User: The target is an HTH cro/C1-type domain-containing protein: MQTWYLIENEADYQKATTRYEEIRETVQGTVENKEKQLLAFLINKYEEQLWEMPEVDPVELIKIRMEEFGYKAADLAKEYGDKGTVSKVLNYKQSLSLTMIRKFSKLLRIPIEALTKEYALQ

The starting minibinder is: SKLERVRRIFRRYLPDFSDEDFDAFLGNDENLSSIILRRRAREALEFYLKTYAGSARSEEAKERAAKVFAFVKLSLEDEV

Here is the predicted structure of the unmutated complex.
């Protein structure tokens, strides 16, 4: 069983990502699958500190995920129930409500934390 | 595909990074894991930043690279 620690340098990062690729095709519940899950966590933690994260506003995230999923504003309105309000939010005329954050996080698979960041309105 | 999602992000937010350079760093293997794609994307972005090192646009390039990496991570998150 390999012992993994927090990744603190590029050499260990390369070892971790290489090992992850070697075992990416594992069955859930096996020892190798558990190792893969640990590596994904450790790799992500190291990546979080590599770059100062820019302030990416929630509306940008929503728009890029809409494009990836092929969704239009009408599709978001089906979840929220008010196309006019959805349009205002997408055009920076109105802020996201907590209800919108919950629904859009689920619909577009965006972490809730990313949608709670403050951003400027027009 | 994962690779095409990453390419679209580069094209949208880093339009002066050529498709040729993208292919050189990210390759054309549609079956690479999200972790390896993120590693290659980071390497491509580091190359991009070296191109602008010492130029008047250096800070803008840093901001664009950080945004691209954040979007790549989000786009590939579902695949980990």
């Amino acid at each position: 069983m390999q012992t993994w620690y927090l990744i603190e340098n590029e050499a260990d990062y390369q070892k971790a990502t290489t090992r992850y690729e070697e075992i990416r095709e594992t069955v859930q519940g096996t020892v190798e699958n558990k190792e893969k899950q640990l590596l994904a966590f450790l790799i992500n933690k190291y990546e979080e500190q590599l770059w100062e994260m820019p302030e990416v506003d929630p509306v940008e995230l929503i728009k890029i995920r809409m494009e990836e999923f092929g969704y239009k504003a009408a599709d978001l309105a089906k979840e929220y129930g008010d196309k006019g309000t959805v349009s205002k939010v997408l055009n920076y005329k109105q802020s996201l409500s907590l209800t919108m954050i919950r629904k859009f996080s689920k619909l577009l698979r965006i972490p809730i934390e990313a949608l709670t960041k403050e951003y400027a309105l027009q | 595909s994962k690779l095409e999602r990453v390419r679209r992000i580069f094209r949208r937010y880093l339009p002066d990074f050529s498709d040729e350079d993208f292919d050189a760093f990210l390759g054309n293997d549609e079956n690479l894991s999200s972790i390896i794609l993120r590693r290659r994307a980071r390497e491509a972005l580091e190359f991009y930043l070296k191109t602008y090192a010492g130029s008047a646009r250096s800070e803008e390039a840093k901001e664009r690279a950080a945004k691209v990496f954040a979007f790549v991570k989000l786009s590939l998150e579902d695949e980990v």

All structures and binding effects here are computed predictions, not laboratory measurements.

Binder K67 forms a salt bridge with target E60, and binder F71 lies against target V56, E60, L61 and I64. What does K67->R + F71->L do?

Reply: The variant ranks about level with the start, which remains the parent. The binder shifts, and both new side chains rest on target I64. Contacts gained at target M53 and V56 may offset those lost, including some at T17 and T18.

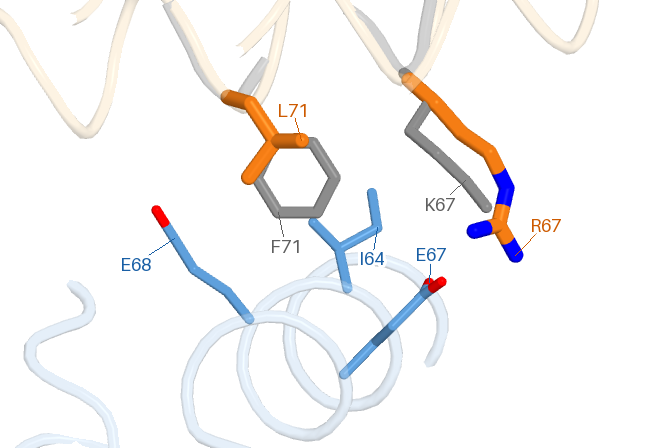
K67->R + F71->L near target I64, E67 and E68, with the old binder overlaid on the new pose, old side chains gray, new ones orange and target residues blue. Each close-up shows one of several predicted models, with close polar atoms joined by dashes; the text follows the consensus of the predictions, so the two can differ.

User: What about I35->V + R39->A + L49->A + S75->A? On the target, the isoleucine touches T17, Y20 and I43, the arginine Y13, Q14, T17 and T18, the leucine W51, and the serine E68.

Reply: Predicted binding is essentially unchanged, so the parent stays. The smaller side chains give up hydrogen bonds and packing, but a new salt bridge from binder R5 to target E68 may compensate.

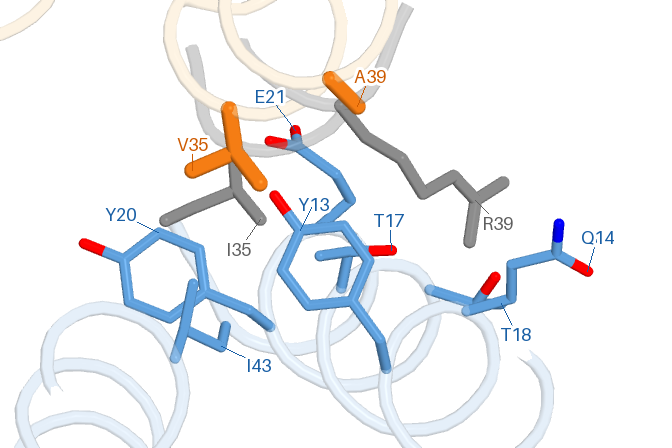
R39->A and I35->V beside target Y13, T17, Y20 and I43.

User: And K67->L + E77->P? The lysine pairs with target E60, while the loop glutamate only grazes target P111.

Reply: This variant ranks higher and becomes the parent. Binder L67 meets target P54, binder P77 has no lasting contact, and binder L74 gains target P111. Nonpolar packing may be worth more here than the salt bridge, though neither edit is tested alone.

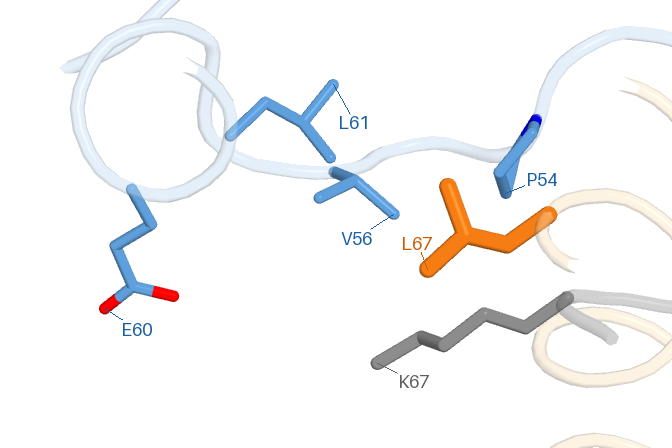
K67->L with target P54, V56, E60 and L61.

User: What does R39->A do alone? The arginine lies along the target helix at Y13 and hydrogen-bonds to its Q14, T17 and T18.

Reply: It is predicted to impair binding and is dropped. Alanine still touches target Y13 and T17, but its side chain cannot hydrogen-bond, which probably explains the cost in this parent. Binder D78 also loses its bond to target N44.

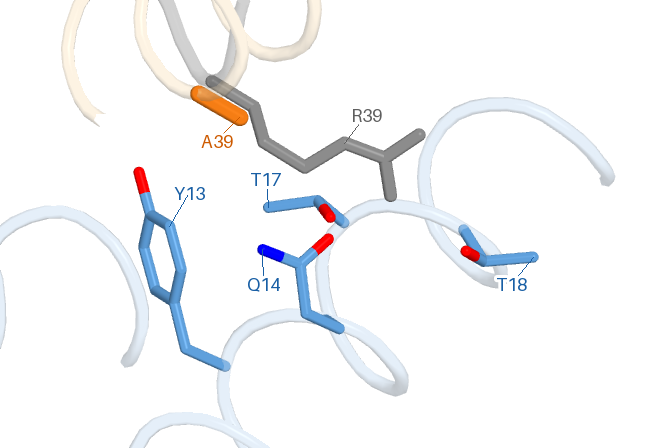
R39->A opposite target Y13, Q14, T17 and T18.

User: How does N31->D + I35->L fare? The asparagine has a backbone hydrogen bond with target R24, and the isoleucine sits among target T17, Y20 and I43.

Reply: It scores below the parent. The backbone bond survives, while binder L35 trades target T17 for A40, and contacts elsewhere with target I64, P111 and N44 disappear. Leucine's different branching may seat the helix less well, but the added charge could also matter.

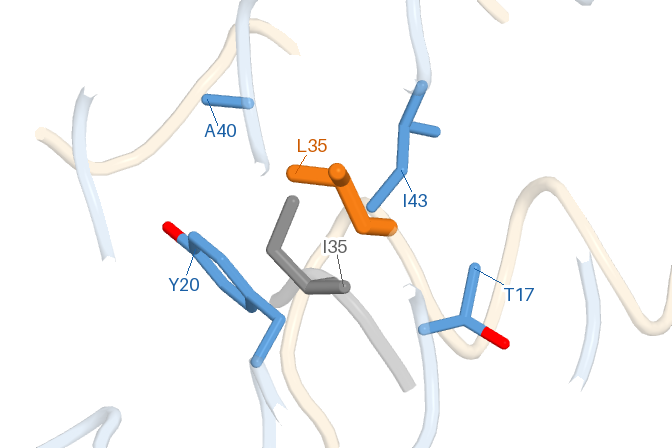
I35->L among target T17, Y20, A40 and I43.

User: Binder A70, in helix 4, touches target M53. What happens with A70->F?

Reply: The edit is predicted to improve binding and is carried forward. The ring keeps target M53 and also reaches P54 and L61, likely filling a hydrophobic space that alanine leaves open.

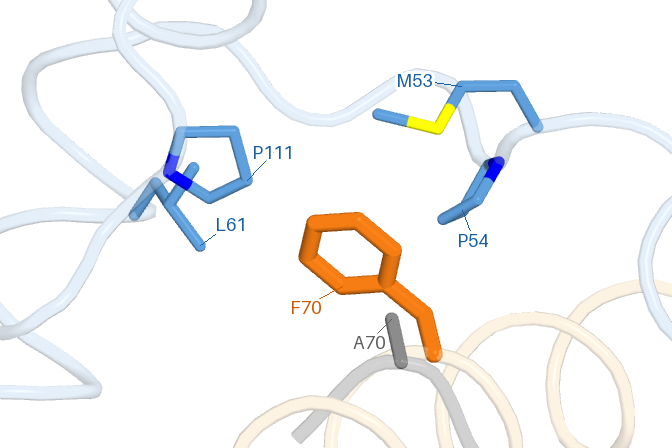
A70->F with target M53, P54, L61 and P111.

User: What about F71->L + K73->R? The phenylalanine now contacts target L61, I64 and R65, and the lysine bonds to target N44 and E47.

Reply: The pair scores above the parent and replaces it. Binder L71 retains only target I64, while binder R73 keeps the lysine's partners and adds a salt bridge to target E48. Arginine's broad charged tip plausibly suits this acidic patch, although its contribution is not isolated.

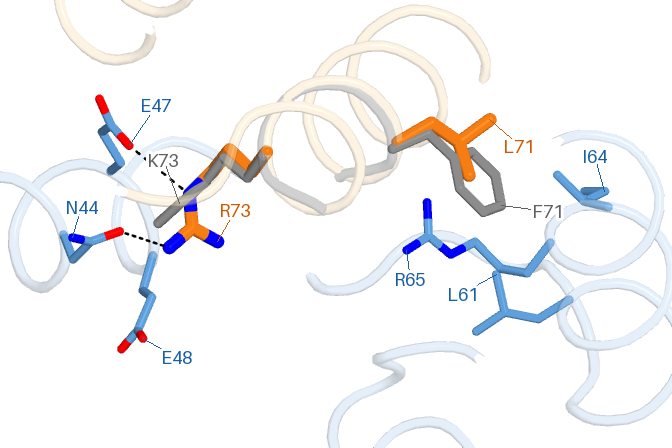
K73->R + F71->L near target N44, E47, E48 and I64.

User: Binder E79 has a backbone hydrogen bond with target Y20 and a salt bridge with target R24. How does E79->D compare?

Reply: The ranking hardly moves, and the parent is retained. Aspartate loses the backbone bond but keeps the salt bridge, suggesting that either acid serves in this loop.

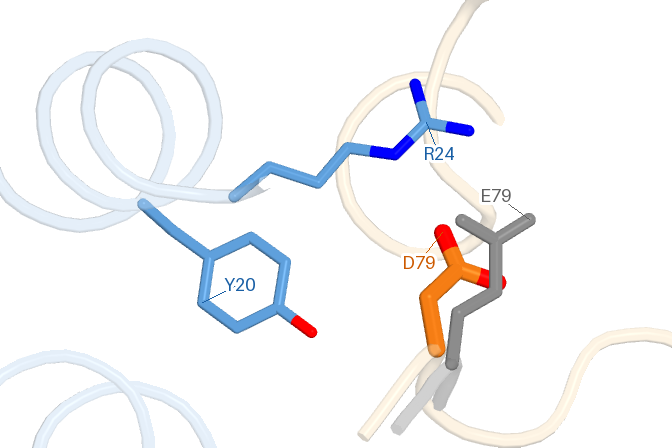
E79->D beside target Y20 and R24.

User: And S33->Y + F69->V? The serine hydrogen-bonds to target E21 and touches R24, while the phenylalanine rests against target E47, L50 and W51.

Reply: It ranks far lower. No reliable binding arrangement emerges, so the new contacts are unknown. Tyrosine might crowd the loop, or valine might leave a gap beside target W51.

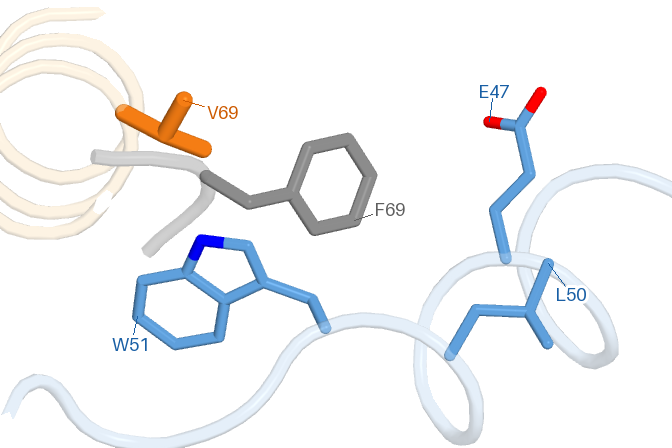
F69->V with target E47, L50 and W51.

User: Binder E46, in helix 3, only brushes target W51. What does E46->K do?

Reply: The variant ranks lower than the parent. Lysine forms a salt bridge with target E10, which looks favorable, while binder A66 loses target W51. These contacts do not clearly explain the decline.

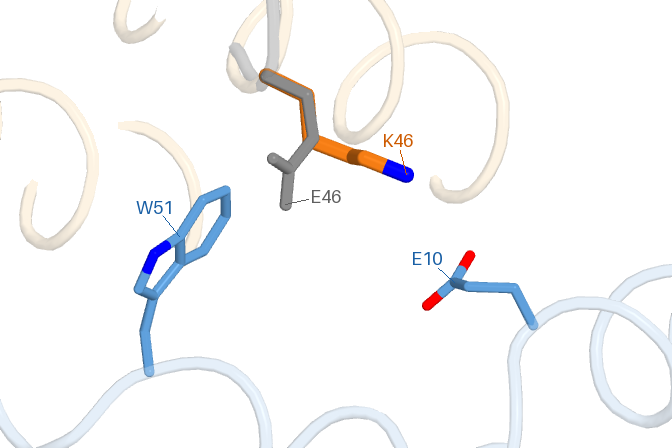
E46->K near target E10 and W51.

User: What about I36->E + F70->I? The isoleucine lies against target T17 and E21, and the phenylalanine against target M53, P54 and L61.

Reply: Together they are predicted to impair binding greatly. Binder E36 puts a negative charge beside target E21, binder I70 falls short of target L61, and hydrogen bonds to target Q14 and T18 vanish. Repulsion and poorer filling may both contribute.

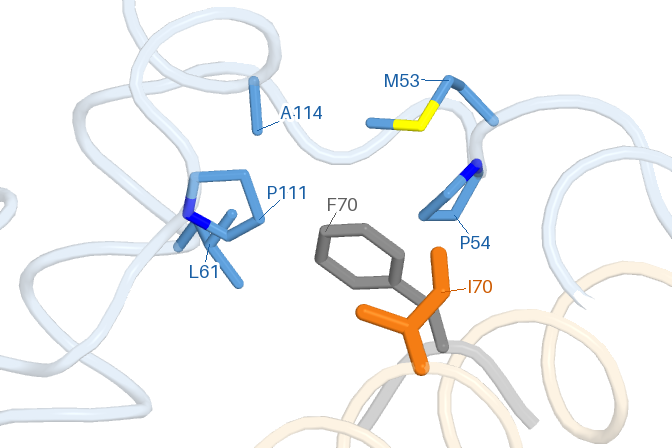
F70->I with target M53, P54 and L61.

User: Binder Y13 touches target I64, and binder R39 still bonds to target Q14, T17 and T18. How does Y13->M + R39->M fare?

Reply: It scores far below the parent, and the binder cannot be placed with confidence. Methionine supplies neither the aromatic ring nor the hydrogen bonds, so two separate parts of the interface may weaken at once.

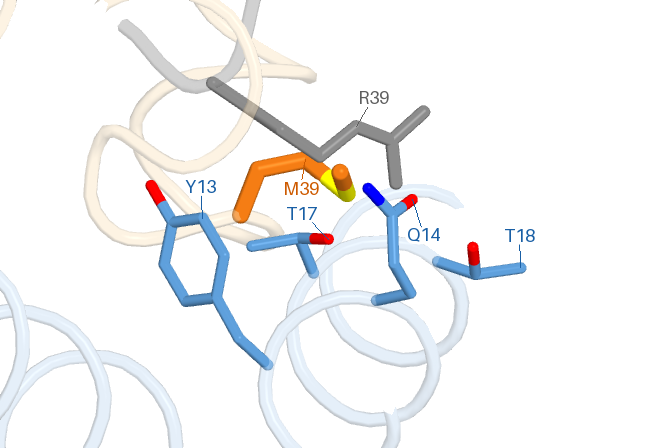
R39->M, overlaid on the earlier design's pose, near target Y13, Q14, T17 and T18.

User: And L45->N + F70->Y? The leucine contacts target W51, and the phenylalanine spans target M53, P54 and L61.

Reply: This one ranks lower. Binder Y70 keeps the ring's contacts and adds target W51, but binder N45, R42 and A66 no longer pack against that tryptophan. Loosening its surroundings is a plausible cause, though the tyrosine hydroxyl may also carry a cost.

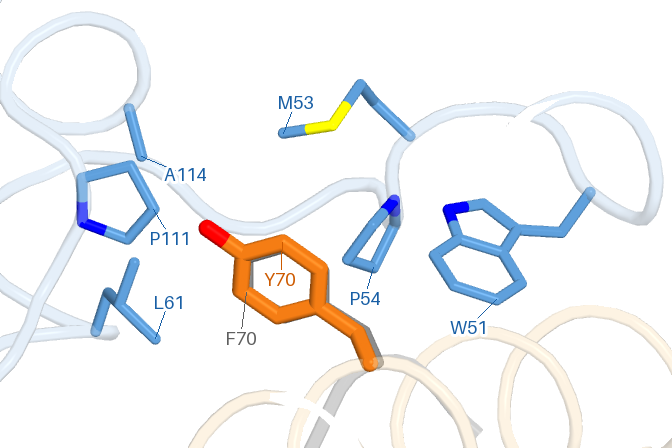
F70->Y beside target W51, M53, P54 and L61.

User: What does I35->L + F70->V do? The old side chains cover target T17, Y20 and I43, and target M53, P54 and L61, respectively.

Reply: The variant falls far below the parent. Binder L35 loses target T17, and binder V70 reaches only target M53. Reduced hydrophobic packing at both sites is the likely reason.

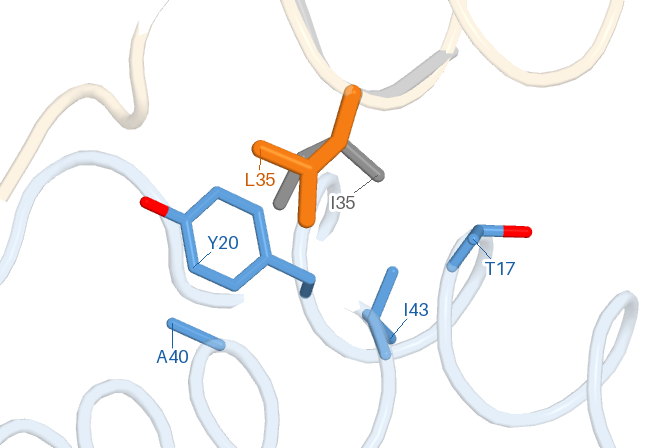
I35->L with target T17, Y20, A40 and I43.

User: What about R12->K + I36->G + R39->A + R42->N? In order, the old residues engage target E67; T17 and E21; Y13, Q14, T17 and T18; and E10, Y13, L50 and W51.

Reply: It ranks far higher and becomes the parent. Binder K12 keeps the salt bridge to target E67, binder G36 skims target E21, and binder A39 touches target Y13 and T17. Binder N42 gives up the salt bridge to target E10 but hydrogen-bonds to target W51. Binder L32 and S33 gain contacts with target E21.

Smaller side chains may let helix 3 and its preceding loop settle closer. No single edit can take the credit, and since R39->A alone ranks lower in an earlier parent, its effect may depend on its neighbors.

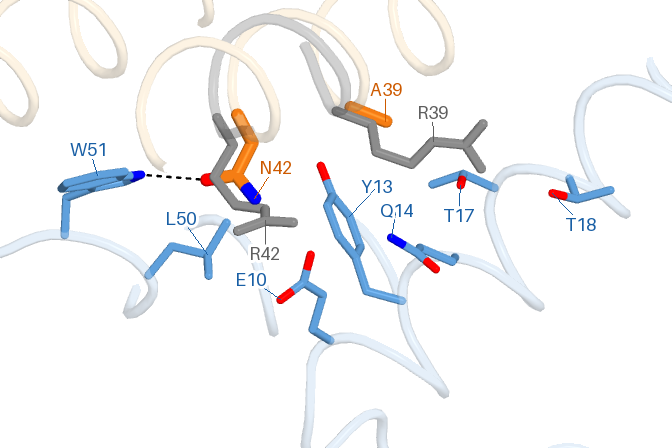
R39->A and R42->N near target E10, Y13, T17 and W51.

User: Binder S33 now hydrogen-bonds to target E21, including through backbone, and binder A65 touches target W51. How does S33->I + A65->F compare?

Reply: A large impairment of binding is predicted. Binder I33 lies against target Y20, E21 and R24 without the hydrogen bonds, and binder F65 gains no new partner. Binder R38 also loses its bond to target N44. Lost polar contacts or added bulk could be responsible.

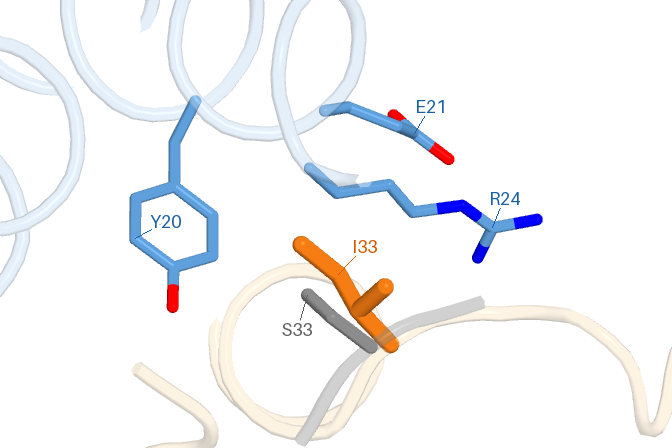
S33->I beside target Y20, E21 and R24.

User: And S33->H + A39->V? The serine engages target E21 and R24, and the alanine target Y13 and T17.

Reply: It scores far below the parent. Binder V39 keeps alanine's partners, but binder H33 and L32 both lose target E21. That suggests the loop depends on serine, although valine's bulk may contribute.

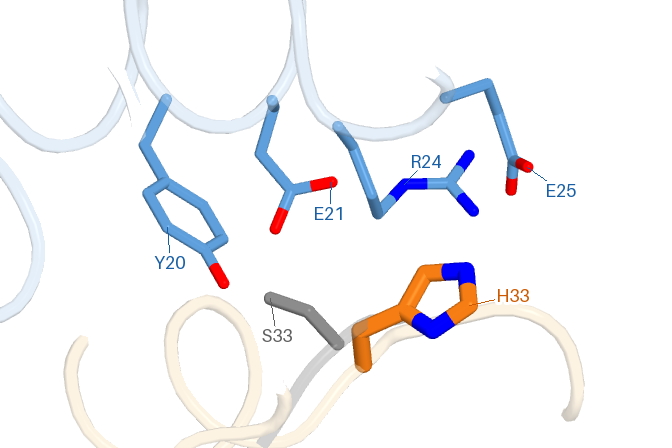
S33->H near target Y20, E21, R24 and E25.

User: Which design ranks best overall, and what does this target want from a binder?

Reply: The best carries R12->K + I36->G + R39->A + R42->N + K67->L + A70->F + F71->L + K73->R + E77->P. It ranks far above the start, with a confidently predicted interface.

Its sequence is: SKLERVRRIFRKYLPDFSDEDFDAFLGNDENLSSIGLRARANEALEFYLKTYAGSARSEEAKERAALVFFLVRLSLPDEV

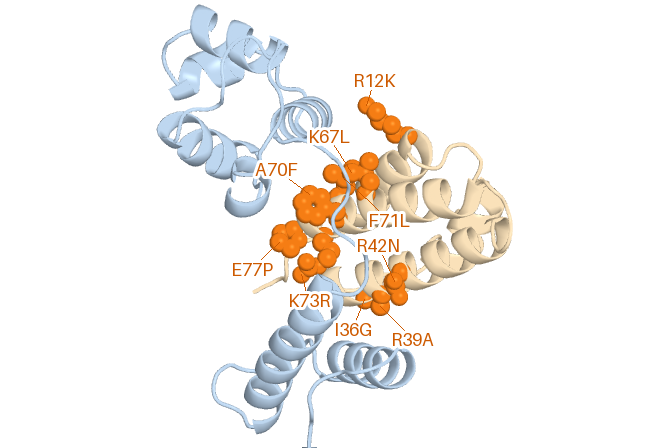
The final complex, with the target pale blue, the binder pale orange and side chains that differ from the start as orange spheres.

The predictions favor a hydrophobic center. Binder L45, L49, A65 and F69 surround target W51, while binder L67 and F70 cover target M53, P54, V56 and L61. Phenylalanine at binder position 70 has the clearest support, because its gain comes from a single edit.

Around that center, they favor positive side chains at binder positions 38 and 73 facing target E47, and at binder position 12 facing target E67. Along the target helix from Y13 to E21, they favor binder S33 for hydrogen bonding, I35 for packing, and the compact G36, A39 and N42 as a set.

They disfavor variants with bulk at binder position 33, leucine at 35, an acid at 36, a polar residue at 45, or smaller side chains at 69 and 70, though all of that evidence comes from combined edits. Lysine at binder position 46 ranks lower on its own, so an extra salt bridge is no guarantee of better predicted binding.